# Mutating a nanobody against cytochrome c553

The target was periplasmic monoheme cytochrome c553.

Target sequence: MKKLLVLSTLACLSVSAFAADGATLYKKCAVCHGAKADKVYLNKVPALNTLTAAERLQYMKDYAAGKRNAYGQGAIMKINLKGLTEADFKAIEEYIESLKK

Starting nanobody, numbered sequentially along the chain: DVQLVESGGGLVQPGGSLRLSCAASGRSISTFVMGWFRQAPGKEREFIGAIDWDGSETYYAVSEKGRFTISRDNSKNTLYLQMNSLRPEDTAVYYCAAFGVFPSGGYRYSEFYWGQGTLVTVSS

Predicted complex (target, then binder):
């Protein structure tokens, strides 16, 4: 209820729904990239938290379009991003950024 | 929620072939992207390939291109991996995986499931 103040407003609800989308979409990414986006995969794929926000967003777009095959991982990244929208990419990126502290 | 059980692993000589199956239960795999991974002793689980919901597109790791074929039969709720020209380097536990993105209320979420694995040993 105190959160109402916060809340009851649509902005409050929108923020909560948006944050939930990023976190829940990231769950399958964590399988390879770690729960805090800090895992180096196969000793060669850099941890996502070492990239800039712009790089993560652009790389997701490039992988989804089949334009990027960094570290030989283009195929798995493309299929993992299949069915996601640019809004989903933004949500995932913002969640990853929120993990950087 | 989705259970995946691999079968068809075993001992095979170099140059031989095996066909792995992954039987799914709990839910239809028709709404999942399905994939195969493998884990050699002492190594991380690595991607082999994946196949989209209706089988219209397949994706393979570059190193496995041409030797392995992924297929699915949604009416039997089963995923397959045909492996040909096997080499000792292909020795690993092979895992089936299911992953997808679904709506839930006012937001979207992802799901990911692993099978228990089936051992493939390629040895002369």
């Amino acid at each position: 209820m105190k959160k109402l103040l916060v809340l009851s407003t649509l902005a409050c609800l929108s923020v909560s729904a948006f944050a939930a989308d990023g976190a829940t979409l990231y769950k399958k990414c964590a399988v390879c990239h770690g729960a805090k986006a800090d895992k180096v995969y196969l000793n060669k794929v850099p941890a996502l938290n070492t990239l800039t926000a712009a790089e993560r967003l652009q790389y997701m777009k490039d992988y989804a379009a089949g334009k990027r095959n960094a570290y030989g991982q283009g195929a798995i990244m493309k299929i993992n991003l299949k069915g996601l929208t640019e809004a989903d990419f933004k949500a995932i990126e913002e969640y990853i950024e929120s993990l950087k502290k | 929620d989705v259970q995946l059980v691999e079968s068809g692993g075993g001992l095979v000589q170099p140059g031989g072939s095996l066909r792995l199956s992954c039987a799914a239960s709990g839910r239809s795999i028709s709404t999942f992207v399905m994939g195969w991974f493998r884990q050699a002793p002492g190594k991380e689980r690595e991607f082999i390939g994946a196949i989209d919901w209706d089988g219209s597109e397949t994706y393979y790791a570059v190193s496995e291109k041409g030797r392995f074929t992924i297929s699915r039969d949604n009416s039997k709720n089963t995923l397959y991996l045909q492996m040909n020209s096997l080499r000792p380097e292909d020795t690993a536990v092979y895992y089936c995986a299911a992953f997808g993105v679904f709506p839930s209320g006012g937001y979207r979420y992802s799901e990911f499931y692993w099978g228990q694995g089936t051992l493939v040993t390629v040895s002369s």

Every structure and outcome here was computed, and none comes from a binding measurement.

1. Y109D, in the nanobody's CDR3, ranked lower than the starting sequence, which remained the working design. The tyrosine had only grazed target T24 and L25, and the mutant could not be placed reliably. Such light contacts don't explain the loss, though a charge may have been unwelcome beside the leucine.

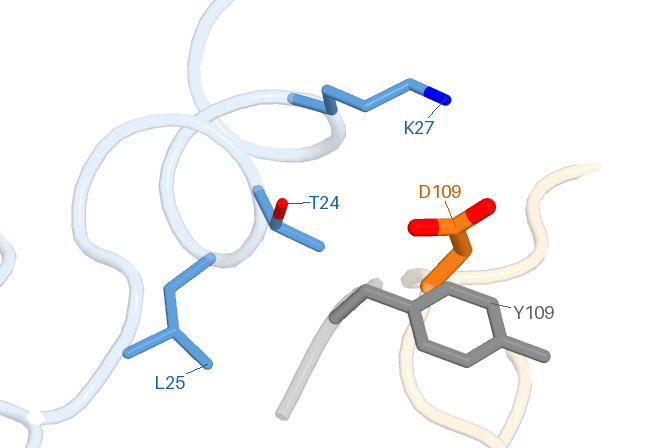
Y109D with target T24, L25 and K27, showing the old side chain in gray, the new one in orange and target residues in blue. Dashes in these pictures mark polar contacts in a single prediction; the text follows the consensus of the predictions, so the two can differ.

2. F99S+R108S, both in CDR3, made a poorer predicted binder. F99 had rested against target I79 and N80, while R108 had formed a salt bridge with target D88 and hydrogen bonds to T24 and G83. Small serines probably could not replace the ring or the long cation, but the mutant's pose was uncertain and the blame could not be divided.

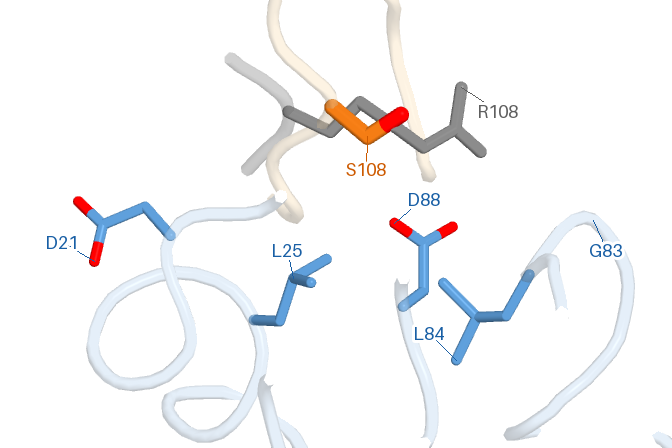
R108S with target L25, G83, L84 and D88.

3. Y107R+S110A, in CDR3, left the ranking about level and was not kept. Y107 had leaned on target D21, whereas arginine only brushed S16, A19 and D21. A110 lacked the serine's hydroxyl for bonding to the target backbone, but it kept a main-chain hydrogen bond to target T24 and sat against T24 and L25. Binder F99 also lost its contact with target N80.

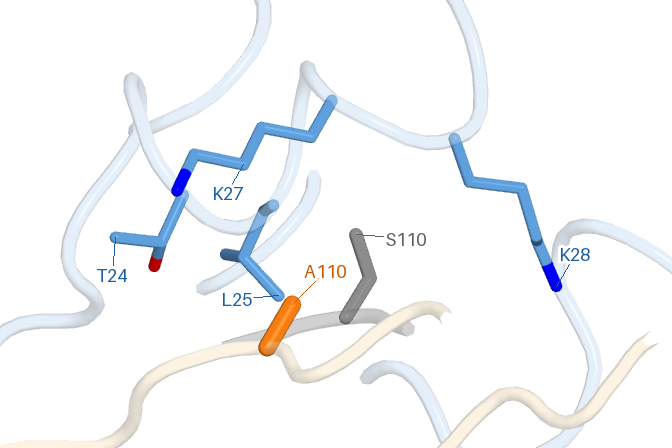
S110A with target T24, L25, K27 and K28.

4. V33T, in CDR1, made the modelled interaction much stronger, and this mutant became the working design. Threonine is about the size of valine, with a hydroxyl replacing a methyl, and both lay against target I79. Binder W53 lost its contact with target K82. These contacts don't account for so large a gain.

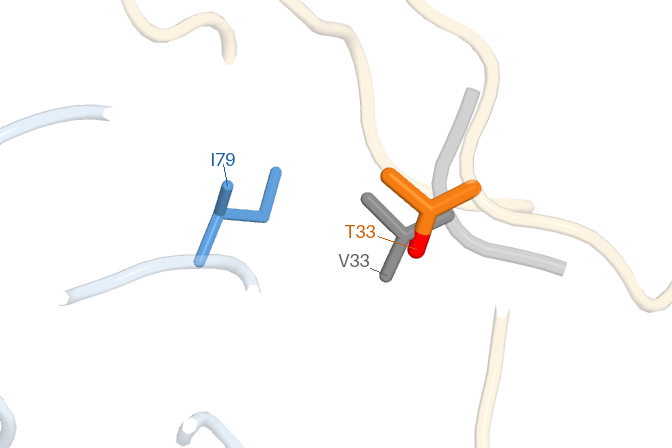
V33T with target I79.

5. T33Y+E57R, spanning CDR1 and CDR2, was predicted to diminish binding. Y33 still met target I79 and also reached K82. However, E57's salt bridge to target K82 gave way to a positive charge near K78 and K82, and binder Y59 came off target K78. Repulsion is a plausible cause, although the bulkier tyrosine may have contributed.

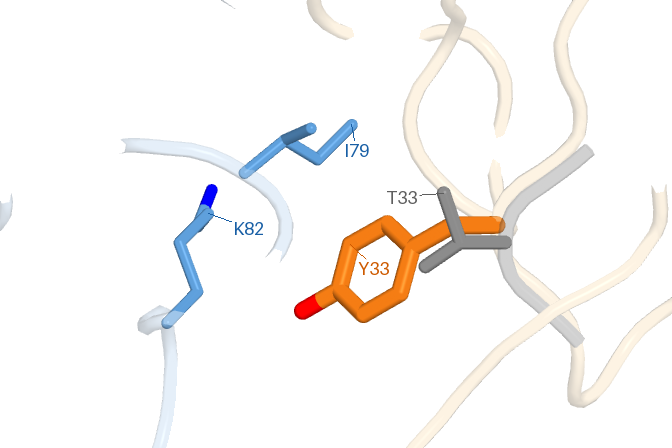
T33Y with target I79 and K82.

6. F99N, in CDR3, ranked far lower. The phenyl ring had pressed against target N80, and with asparagine there was no dependable binding mode. A smaller, polar amide probably could not fill the same space.

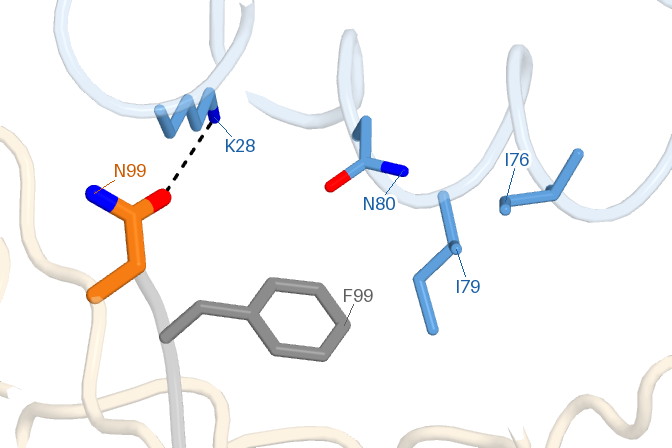
F99N with target I76, I79 and N80.

7. S110G, in CDR3, was predicted to destabilize the complex greatly. Serine had hydrogen-bonded to the backbone of target T24, L25 and K28, while glycine only skimmed that stretch. Binder A50, V101 and R108 lost contacts too. Since alanine had been tolerated alongside Y107R, losing the beta carbon and loosening the loop may have mattered more than losing the hydroxyl.

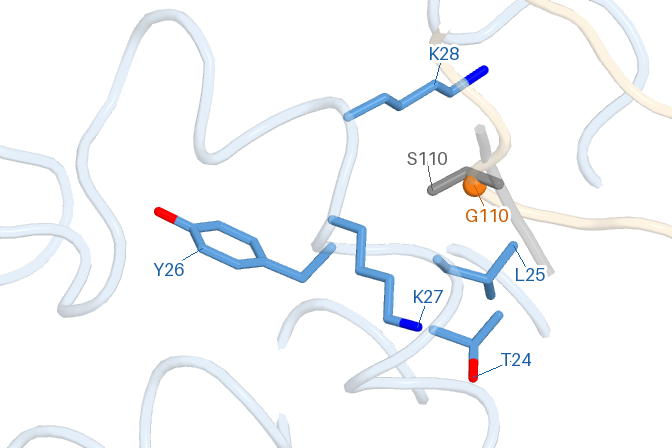
S110G with target T24, L25, K27 and K28.

8. R108A, in CDR3, gave a far poorer predicted binder. Alanine cannot reproduce arginine's salt bridge to target D88 or its reach to the G83 backbone, and the mutant found no convincing pose. As a lone mutation, it suggested that this side chain was an anchor.

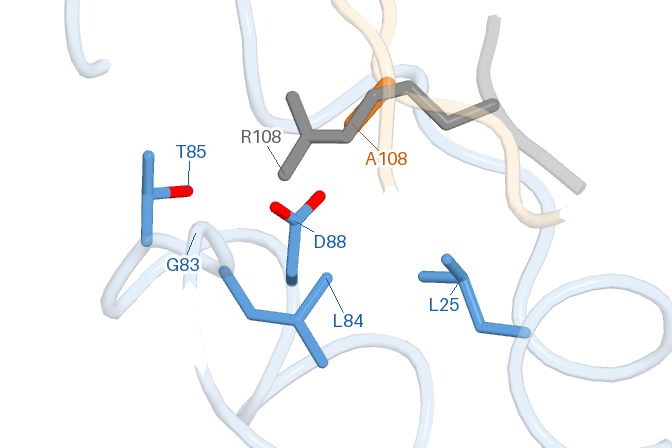
R108A with target G83, L84 and D88.

9. With F112A, in CDR3, the modelled interaction got much weaker. The ring had covered target K28 and V31, and the mutant's placement was unreliable. A methyl group presumably offered too little nonpolar surface to the valine and the lysine's hydrocarbon stem.

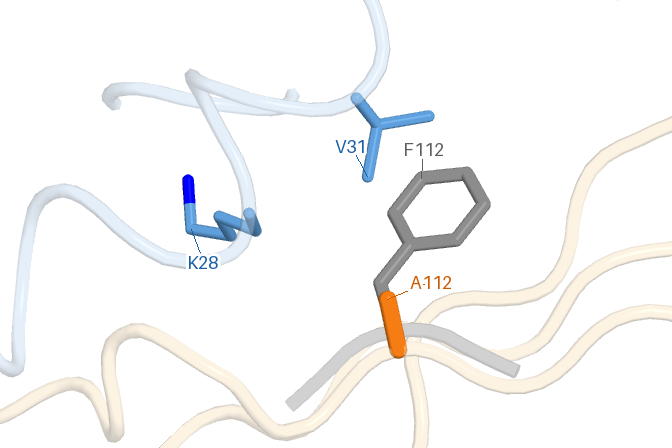
F112A laid onto the working design's pose, with target K28 and V31.

10. V101I+F112L, both in CDR3, ranked far below the working design. V101 had nestled against target K28 and L84, and F112 against K28 and V31. Both replacements were hydrophobic, yet no trustworthy pose emerged. Shape probably mattered around target K28, though the pair did not show which mutation was responsible.

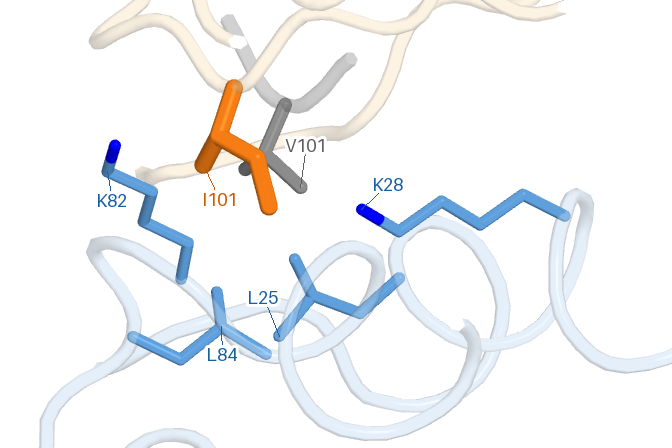
V101I with target L25, K28 and L84.

11. F99Y, in CDR3, was predicted to diminish binding sharply. The addition was just a hydroxyl on the ring that met target N80, but the complex could no longer be modelled with confidence. Together with F99N, this suggested a snug site with little tolerance for polar groups.

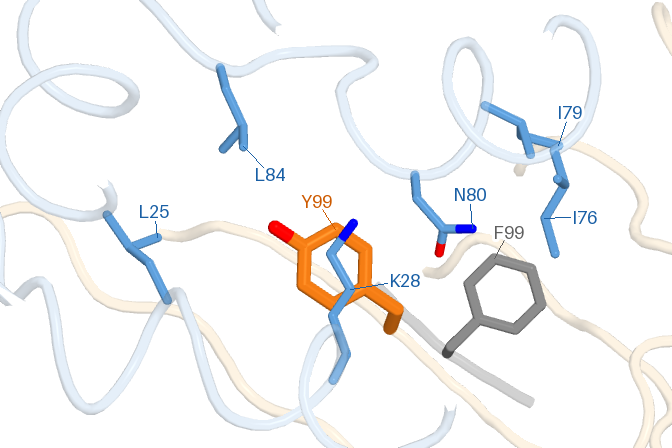
F99Y with target L25, I76, N80 and L84.

12. R108N, in CDR3, weakened the modelled interaction severely and left the pose in doubt. Asparagine can form hydrogen bonds, but it is short and neutral. Polarity alone was apparently no substitute for arginine's links to target G83 and D88.

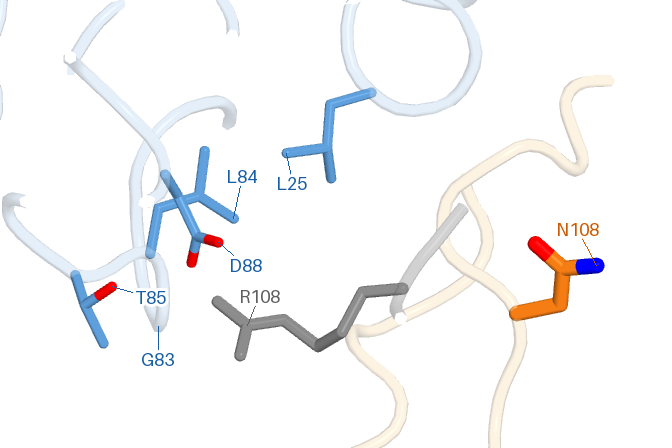
R108N laid onto the working design's pose, with target G83 and D88.

13. V101T, in CDR3, made little difference to predicted binding and was not carried forward. Threonine kept the contact with target L84 and hydrogen-bonded to K28, where valine had simply packed. Meanwhile, binder S110 lost hydrogen bonds to the backbone of target T24 and K28, so gain and loss may have cancelled.

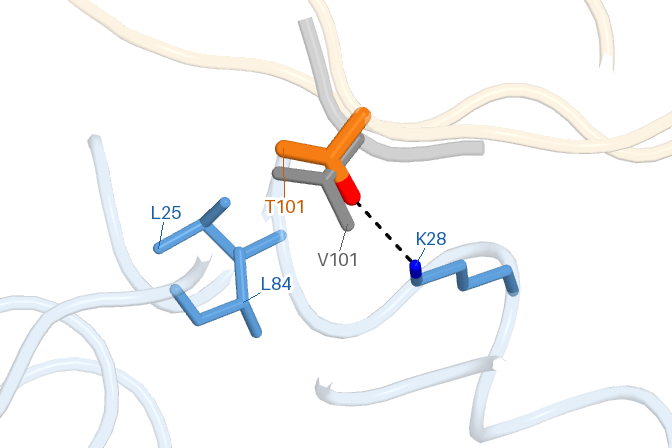
V101T with target L25, K28 and L84.

14. G106L+R108L, in CDR3, produced a much poorer predicted binder. G106 had made only glancing contact with target A17 and F18, and the mutant had no reliable placement. Losing R108's salt bridge to target D88 fits the earlier results at that position, but added bulk at binder position 106 could also have hurt.

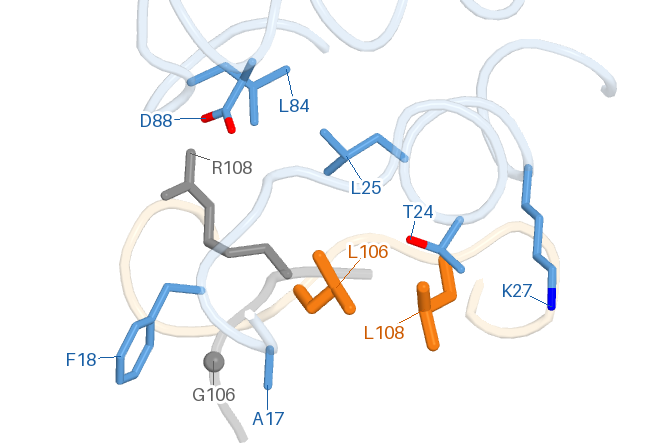
G106L+R108L laid onto the working design's pose, with target A17, F18, T24 and D88.

15. W53K, in CDR2, ranked higher and joined V33T in the working design. Neither the tryptophan at this stage nor the lysine made a persistent contact with the target, so the contacts leave this gain unexplained.

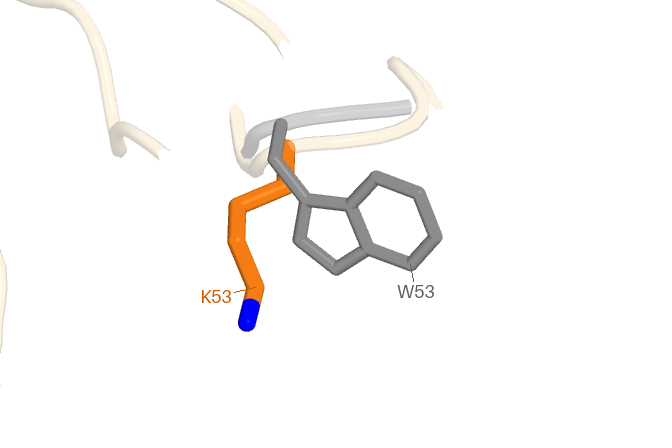
W53K, with no target residue near enough to be drawn.

16. P103R+Y107L, in CDR3, was predicted to boost binding, and both mutations entered the working design. Position 103 had no lasting target contact as either proline or arginine. Y107 had been lying against target T24, whereas leucine settled against D21. Replacing a rigid proline or trimming the ring might have helped the loop fit, but neither mutation was tested alone.

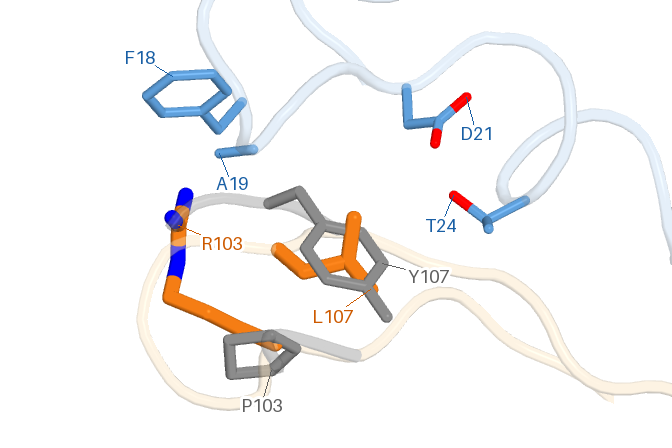
P103R+Y107L with target F18, A19, D21 and T24.

17. V101D, in CDR3, was predicted to destabilize the complex. Aspartate gained a salt bridge to target K28 and still touched L84, but it lost valine's contact with target L25. Binder R108 also stopped packing against target D88. The ion pair probably did not repay the cost of putting a charge among leucines, a cost that neutral threonine had avoided.

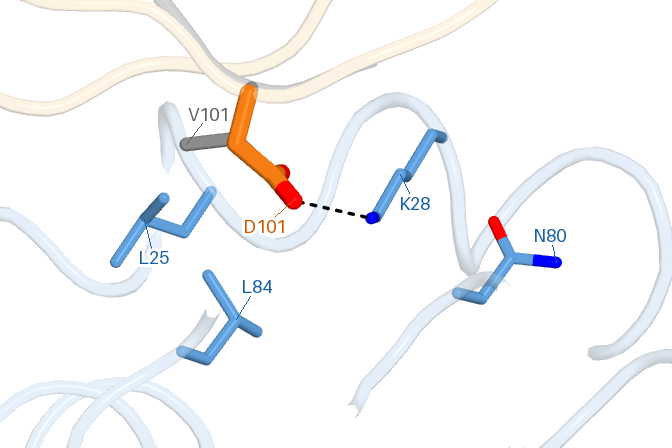
V101D with target L25, K28 and L84.

18. F112L, in CDR3, ranked far lower as a single mutation. Phenylalanine had lain across target K28 and V31, while the leucine mutant could not be positioned with any certainty. Taken with F112A, this suggested that the patch needed the ring's size or flat shape as well as its hydrophobicity.

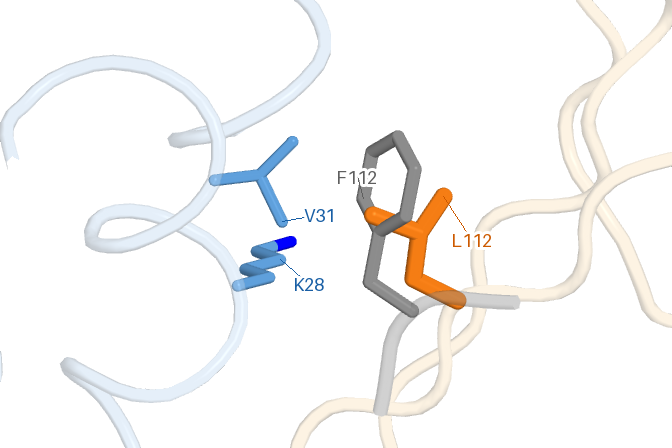
F112L with target K28 and V31.

The best design overall was V33T+W53K+P103R+Y107L. It ranked far higher than the starting nanobody, and its interface was predicted with confidence.

Final sequence: DVQLVESGGGLVQPGGSLRLSCAASGRSISTFTMGWFRQAPGKEREFIGAIDKDGSETYYAVSEKGRFTISRDNSKNTLYLQMNSLRPEDTAVYYCAAFGVFRSGGLRYSEFYWGQGTLVTVSS

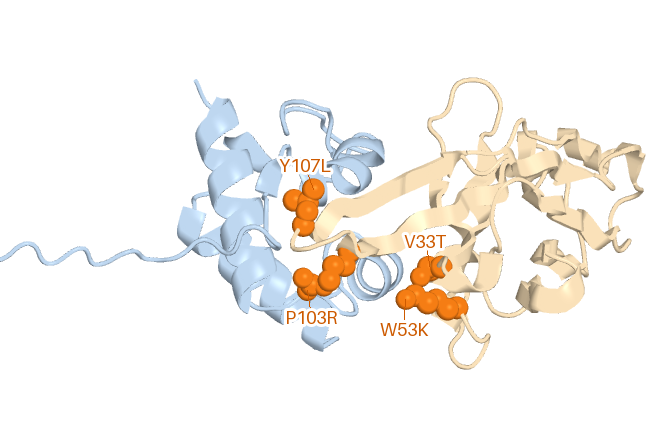
The final complex, with the target in pale blue, the binder in pale orange and the side chains of V33T+W53K+P103R+Y107L as orange spheres.

For this target, the predictions favor a CDR3 that keeps phenylalanine at 99 against target N80, phenylalanine at 112 against target K28 and V31, and arginine at 108 reaching target G83 and D88. Binder position 110 suits serine beside the backbone of target T24, L25 and K28, although alanine was tolerated in a double mutant. Position 101 suits a small, neutral, branched residue, either valine or threonine, near target K28 and L84.

Outside CDR3, the predictions favor T33 against target I79. The final model also paired binder D52 and E57 with target K82, and set Y59 against target K78 and I79. Framework residues E44, F47 and W114 met target K39, I76 and V31 respectively, but their importance was never tested. Binder K53 and the R103 and L107 pair are worth keeping, without a clear structural reason.

The changes to avoid, on these predictions, are replacing either key phenylalanine even with a similar residue, removing R108, introducing glycine at 110, and placing aspartate at 101 or 109. A positive charge at binder position 57, facing target K78 and K82, is probably also unfavorable.